User: A glycine lies between two leucines on a strand of my target, a TusA family sulfurtransferase from Candidatus Acidulodesulfobacterales. My binder is a nanobody, numbered sequentially along the chain.

Target: MDNNRKIDITGMCCSVPIIKISRELKDMQSGDILLALSDKVSMENDIPAFCRQSGNELLGLETSEQDQKLPEGTIAFYIKKG

Starting nanobody: QVQLQESGGGLVQPGGSLRLSCAASGFTISHYTMGWFRQAPGKEREFVAASAVLIGTTNYADSVKGRFTISTDNAKNTVYLQMNSLNSGDTAVYYCAARRGFYFGIGRPEGYKYWGQGTQVTVSS

Structure prediction before any mutation:
Amino acid sequence: MDNNRKIDITGMCCSVPIIKISRELKDMQSGDILLALSDKVSMENDIPAFCRQSGNELLGLETSEQDQKLPEGTIAFYIKKG
Amino acid sequence: QVQLQESGGGLVQPGGSLRLSCAASGFTISHYTMGWFRQAPGKEREFVAASAVLIGTTNYADSVKGRFTISTDNAKNTVYLQMNSLNSGDTAVYYCAARRGFYFGIGRPEGYKYWGQGTQVTVSS
Repeated sequence: MDNNRKIDITGMCCSVPIIKISRELKDMQSGDILLALSDKVSMENDIPAFCRQSGNELLGLETSEQDQKLPEGTIAFYIKKG
Repeated sequence: QVQLQESGGGLVQPGGSLRLSCAASGFTISHYTMGWFRQAPGKEREFVAASAVLIGTTNYADSVKGRFTISTDNAKNTVYLQMNSLNSGDTAVYYCAARRGFYFGIGRPEGYKYWGQGTQVTVSS
């Protein structure tokens, strides 16, 4: 199982993506995996920082280069609830 | 015009050491997974080591674990492979490679978009 829950944060700016990720993780059980779909390169900085500060773990990152099911320009973040 | 340039290969005696370098241009390694693969004559290209530079995690093939160390210098945009306790089974052309992402398939050559030309390592008595 690649994830327990999926959210789409494409098209979002500023603090909104992190707020939605945080809110979603709050409703999940420890050990569950959240898949967050983003179209912003800035999330490569913001999501790892969020994970370090919030006690969650960034397990993985994939792009359409390695996962043909992902739309071009999409970055998939796999986050484990701590 | 992405380019990966390997260096540091050569002839070494069994038990010896070599340090390979791979200088990257045209992209910044900090957002990539940097990998080393090798290919002996008549064999398929095999995974050696990789670093998910963004989060600092490393992965090694079982055959090299404890003997080889991958490292990076982000300021020089360069990845290294320190190879110790070399034996004849390590003789191969070593390739530097780069891919985005680090969740699945880190050891699979098919996931890597950029490749160097290779540097020969020969372990011979």

How do the two meet?

Model: Every structure and outcome here is a computed prediction, with nothing measured. The binder's CDR3 lies along that strand, from target Leu58 through Gly60 to Thr63, and reaches Gln66 in the following loop. CDR1 meets a target helix carrying Glu44 and Asn45.

User: What does S30R/Y103T do?

Model: Predicted affinity is higher, and this becomes the best design so far. In CDR1, Ser30 has no lasting contact, whereas Arg30 reaches target Asn45 with a hydrogen bond. In CDR3, Thr103 gives up the tyrosine's packing on target Leu59, keeps Gly60, Glu62 and Tyr78, and adds Met1. Its hydroxyl also bonds to Glu62 and the Leu61 backbone. Either change could supply the gain.

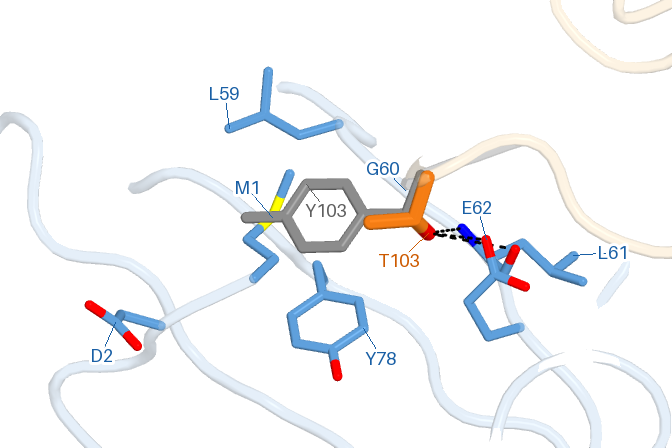
Y103T near target Leu61, Glu62 and Tyr78, with the old side chain gray, the new one orange and target residues blue. Only one of the repeated predictions is pictured each time, with dashes for its possible hydrogen bonds; only those that persist from model to model count as bonds in the text.

User: And R30Q/I55L on top of that?

Model: The modelled interface deteriorates sharply. Binder Arg30 bonds to target Asn45, and Ile55 in CDR2 packs against target Leu58, but the variant has no reliable placement. Glutamine's shorter reach or leucine's different branching could be responsible.

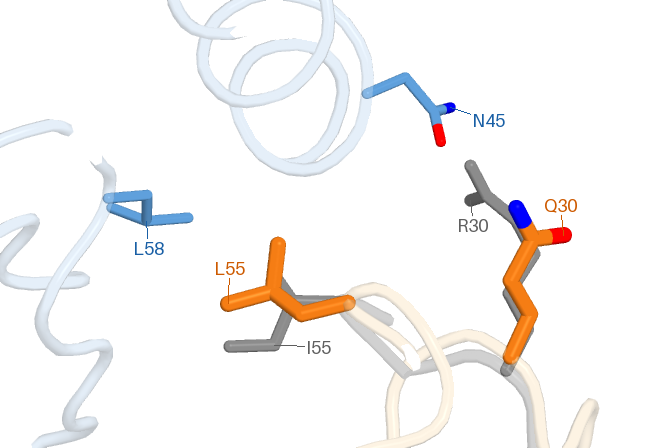
R30Q/I55L with target Asn45 and Leu58.

User: What about R30S/T103L?

Model: Predicted binding is greatly reduced, and the model cannot place the binder with confidence. Serine is probably too short to reach target Asn45, and leucine has no hydroxyl for Leu61 and Glu62, so both of the newly acquired polar side chains go together.

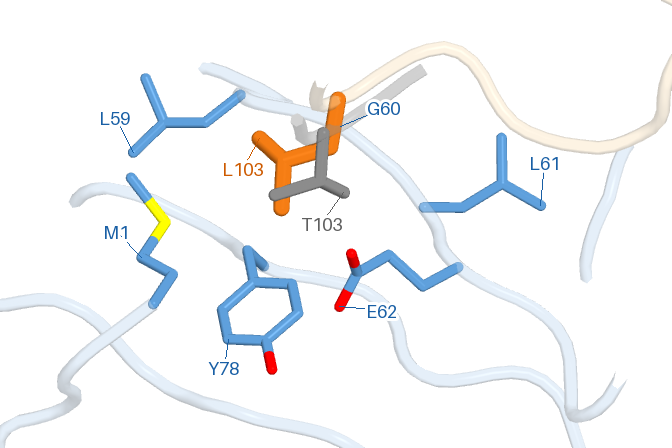
T103L beside target Leu61, Glu62 and Tyr78.

User: How does R99Y/G111N fare?

Model: Predicted affinity decreases steeply. In the best design so far, binder Arg99 forms a salt bridge with target Glu62 and rests against Gln66, while the backbone of binder Gly111 bonds to Gln66. Both replacements might crowd this part of CDR3, but no dependable structure emerges to show it.

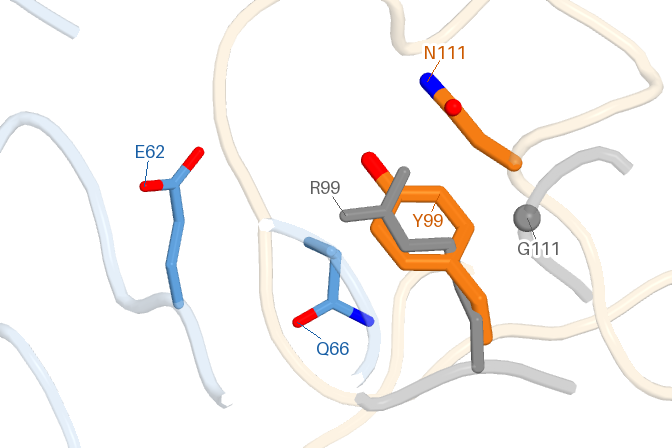
R99Y/G111N with target Glu62 and Gln66.

User: What happens with R30E/R100A?

Model: Predicted affinity is far lower, and the binding mode becomes uncertain. Alanine cannot keep binder Arg100's salt bridge to target Glu44 or its packing on Thr63. Glu30 also replaces the partner of target Asn45 with a negative charge near Glu44. Trading two positive side chains this way plausibly suits an acidic surface poorly.

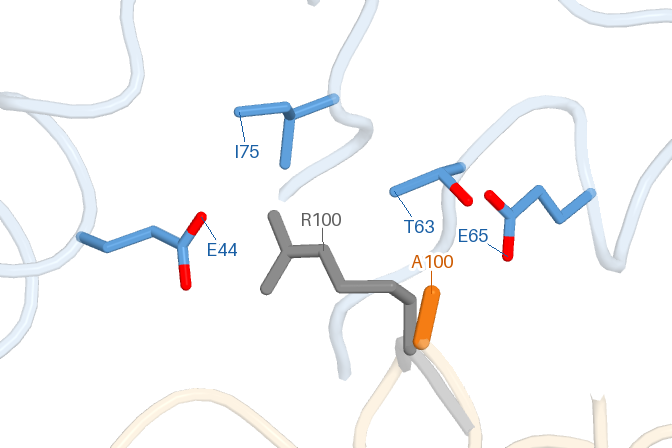
R100A laid onto the earlier design's pose, near target Glu44 and Thr63.

User: And F102L/F104V?

Model: Predicted binding is strongly reduced, with no trustworthy pose. Binder Phe102 covers the target strand from Leu58 to Leu61 and pairs backbones with Leu61, while Phe104 lies against Glu62 and bonds to it through its backbone. Smaller aliphatic side chains may cover this surface less well, though the two changes cannot be separated.

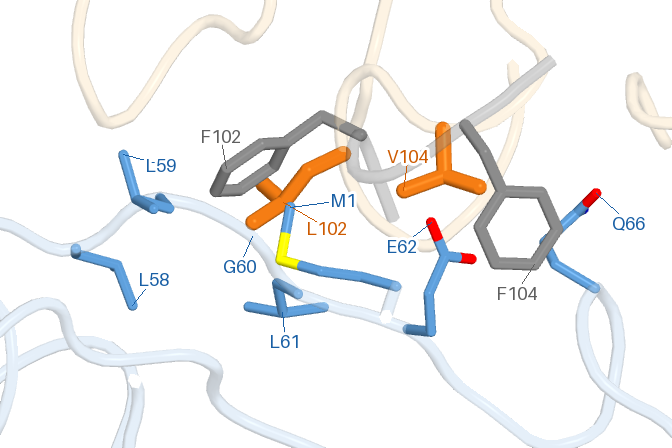
F102L/F104V laid onto the earlier design's pose, along target Leu58 to Glu62.

User: What does T103I do alone?

Model: The modelled interface deteriorates severely, leaving no convincing placement. Isoleucine branches like threonine but is larger and cannot make its side-chain hydrogen bonds to target Glu62 and the Leu61 backbone. I infer that position 103 benefits from a hydroxyl as long as the loop sits this way.

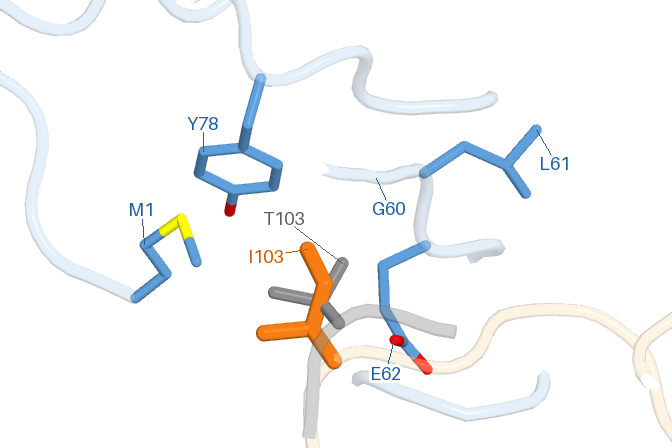
T103I beside target Leu61, Glu62 and Tyr78.

User: And I55T alone?

Model: Predicted affinity is much lower. Binder Thr55 still packs against target Leu58, as isoleucine does, so the contacts do not explain the drop. A smaller, more polar side chain may simply bury that leucine less well.

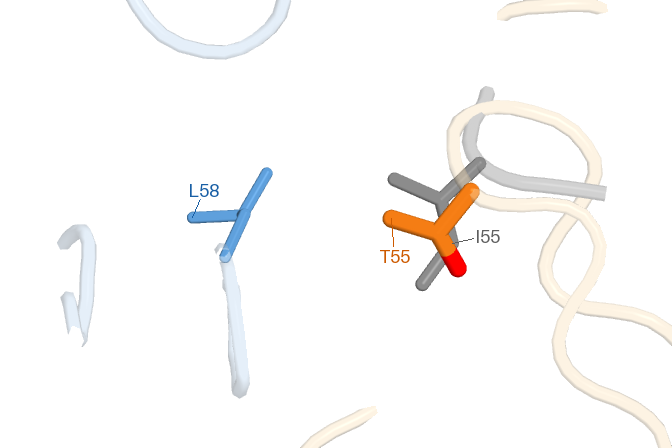
I55T with target Leu58.

User: How about I55F/T103I?

Model: Predicted affinity decreases greatly, and the binder's position is unresolved. Phe55 puts a ring where isoleucine meets target Leu58, and Ile103 again removes the hydroxyl that bonds to Leu61 and Glu62. Since T103I alone already causes a large drop, this says little about Phe55.

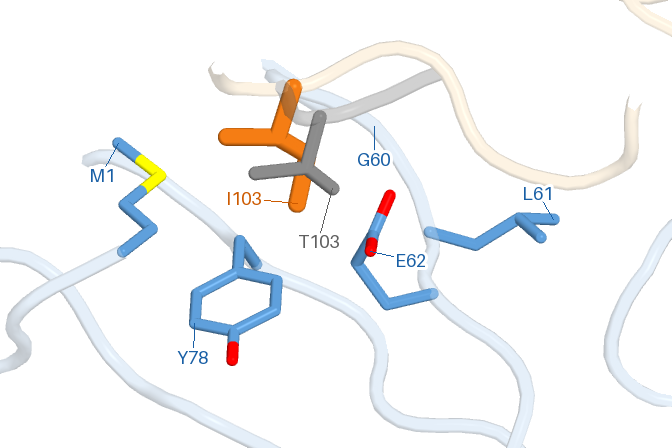
T103I from this variant, near target Gly60, Leu61 and Glu62.

User: What comes of R100K/F102I?

Model: Predicted binding is heavily reduced, without a credible structure of the complex. Lys100 keeps the charge that pairs with target Glu44 but has a different reach and hydrogen-bonding geometry. Ile102 removes the ring lying over Leu58 to Leu61. Retaining charge and hydrophobicity is apparently not enough for this pair.

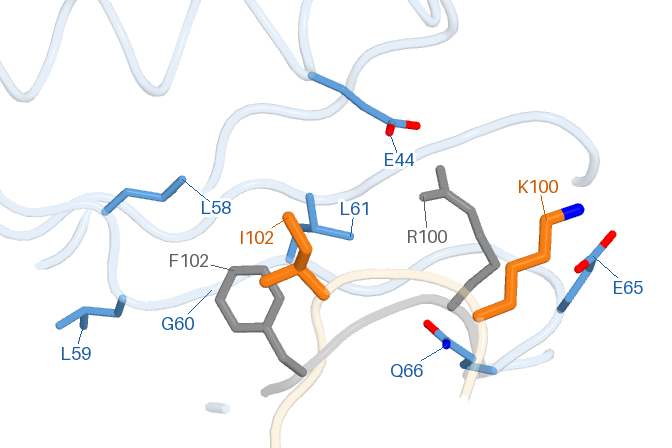
R100K/F102I with target Glu44 and Leu58 to Leu61.

User: And R99G?

Model: Predicted affinity is far higher, making this the best design so far. Gly99 loses the arginine's salt bridge to target Glu62 and its packing on Gln66, and has no persistent contact itself, but the binder shifts. Binder Arg30 gains a salt bridge to target Glu44, and binder His31 now packs against Leu61 and Thr63. Meanwhile, binder Arg100 leaves Glu44 and Thr63, and Phe102 leaves Leu58.

CDR3 also changes register: binder Gly101 pairs backbones with target Leu61, and Thr103 with Leu59. Removing the side chain probably gives the loop room or flexibility to settle differently, which a bulky tyrosine would not offer.

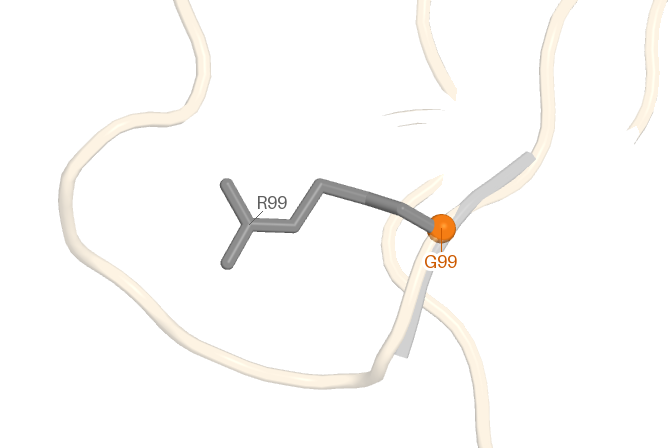
R99G with the old binder laid onto the new pose, where no target residue is close enough to be drawn.

User: From there, what does G101Q/T103I do?

Model: The modelled interface improves, and both changes are carried forward. Binder Gln101 keeps the backbone bond to target Leu61 and adds packing against it, and Phe102 gains contact with Leu61 too. Ile103 keeps the backbone pairing with target Leu59, exchanging threonine's side-chain hydrogen bond for packing on that leucine.

Neither change is isolated here. Still, the one that lowers predicted affinity in the earlier pose is now accommodated, probably because position 103 faces a leucine instead of Glu62.

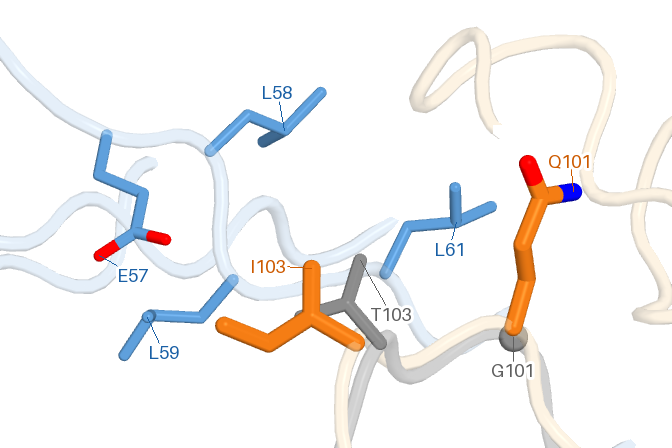
G101Q/T103I with target Leu59 and Leu61.

User: What about Y32W/L54K?

Model: Predicted affinity drops far lower, and no well-defined pose remains. Binder Tyr32 in CDR1 rests on target Gln66, and Leu54 in CDR2 packs against Glu44 and Leu61. Lysine might seem to suit the glutamate, but it also brings charge to a hydrophobic contact, and tryptophan may be too bulky.

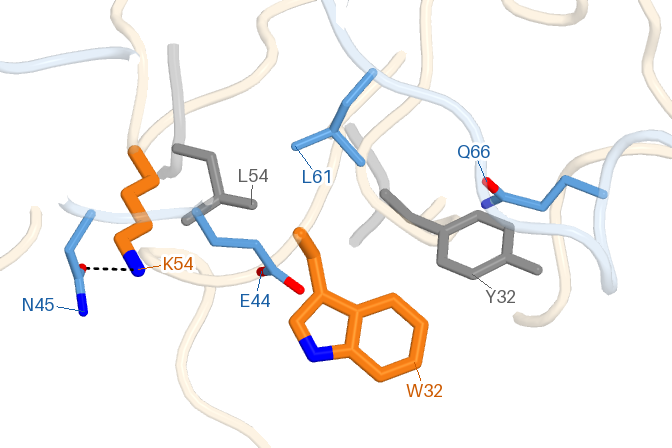
Y32W/L54K with target Glu44, Leu61 and Gln66.

User: And R30Y/F102I?

Model: Predicted binding is markedly reduced, and the model finds no secure placement. Tyrosine cannot reproduce binder Arg30's salt bridge to target Glu44, and may miss Asn45 too. Isoleucine is unlikely to span what Phe102 now covers: target Met1, Leu59 to Glu62, and Tyr78. Either loss could be decisive.

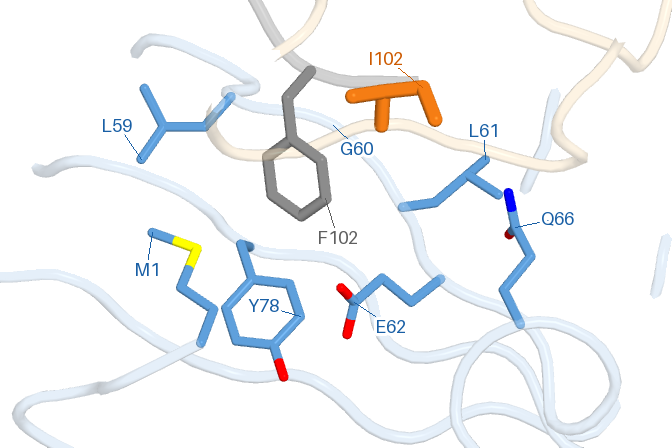
F102I among target Met1, Leu59 to Glu62, and Tyr78.

User: How does R100S/Q101S turn out?

Model: Predicted affinity decreases by a wide margin. Binder Arg100 packs against target Glu62 and forms a salt bridge with it, whereas Ser100 holds no stable contact. Ser101 only grazes Leu59 to Leu61, without Gln101's backbone bond and packing on Leu61. The loop seems to loosen its hold on the strand.

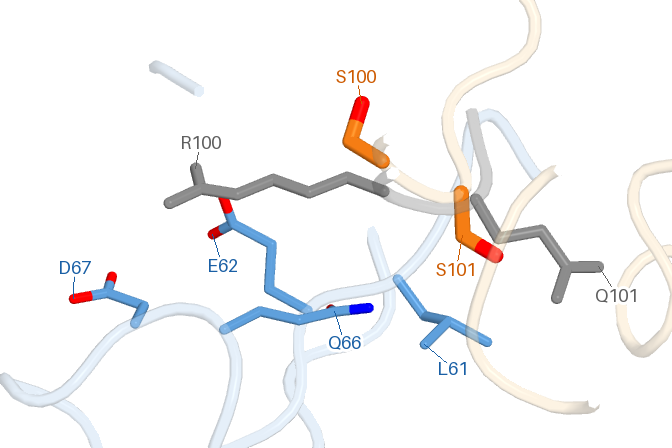
R100S/Q101S with target Leu61 and Glu62.

User: And Y32F/F102L?

Model: Predicted affinity is lower, so neither change is kept. Binder Phe32 retains target Gln66 and adds Glu65, which also gains a bond from the backbone of binder Thr28. Leu102, however, keeps only Met1, losing the strand and Tyr78. That lost coverage is the likelier cause, although the changes come together.

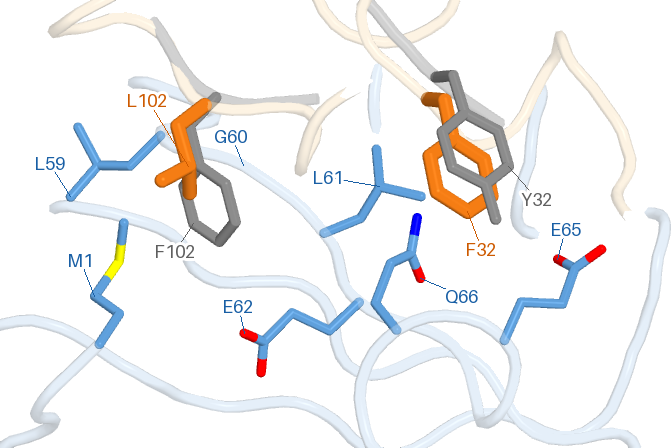
Y32F/F102L with target Met1, Leu59 to Glu62, Glu65 and Gln66.

User: Which design is best overall, and what does this target want?

Model: The best is S30R/R99G/G101Q/Y103I, with a confidently modelled interface and far higher predicted affinity than the start.

Final nanobody: QVQLQESGGGLVQPGGSLRLSCAASGFTIRHYTMGWFRQAPGKEREFVAASAVLIGTTNYADSVKGRFTISTDNAKNTVYLQMNSLNSGDTAVYYCAAGRQFIFGIGRPEGYKYWGQGTQVTVSS

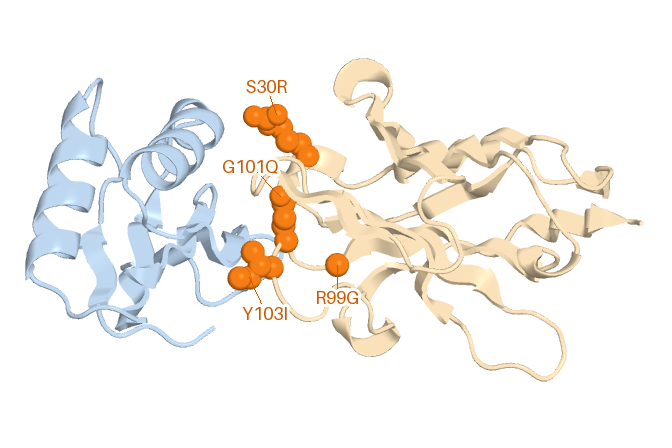
The final complex, with the target pale blue, the binder pale orange and side chains that differ from the start as orange spheres.

The predictions favor a CDR3 that pairs its backbone with the target strand, binder Gln101 against Leu61 and Ile103 against Leu59, with side chains that pack on those leucines. Between them, Phe102 spreads an aromatic ring over target Gly60 and its neighbors. Glycine at binder position 99 appears to permit this arrangement.

Around the strand, they favor binder Arg30 for target Glu44 and Asn45, His31 for Glu44 and Thr63, and Arg100 for Glu62. Hydrophobic Leu54 and Ile55 in CDR2 cover target Leu61 and Leu58.

They argue against a bulky residue at binder position 99 and a small polar one at 55. Replacing Phe102, Arg30 or Arg100 also accompanies lower predicted affinity, though always alongside another change. Position 103 should be chosen for the pose: a hydroxyl is favored when it faces target Glu62, while a hydrophobic side chain fits when it faces Leu59.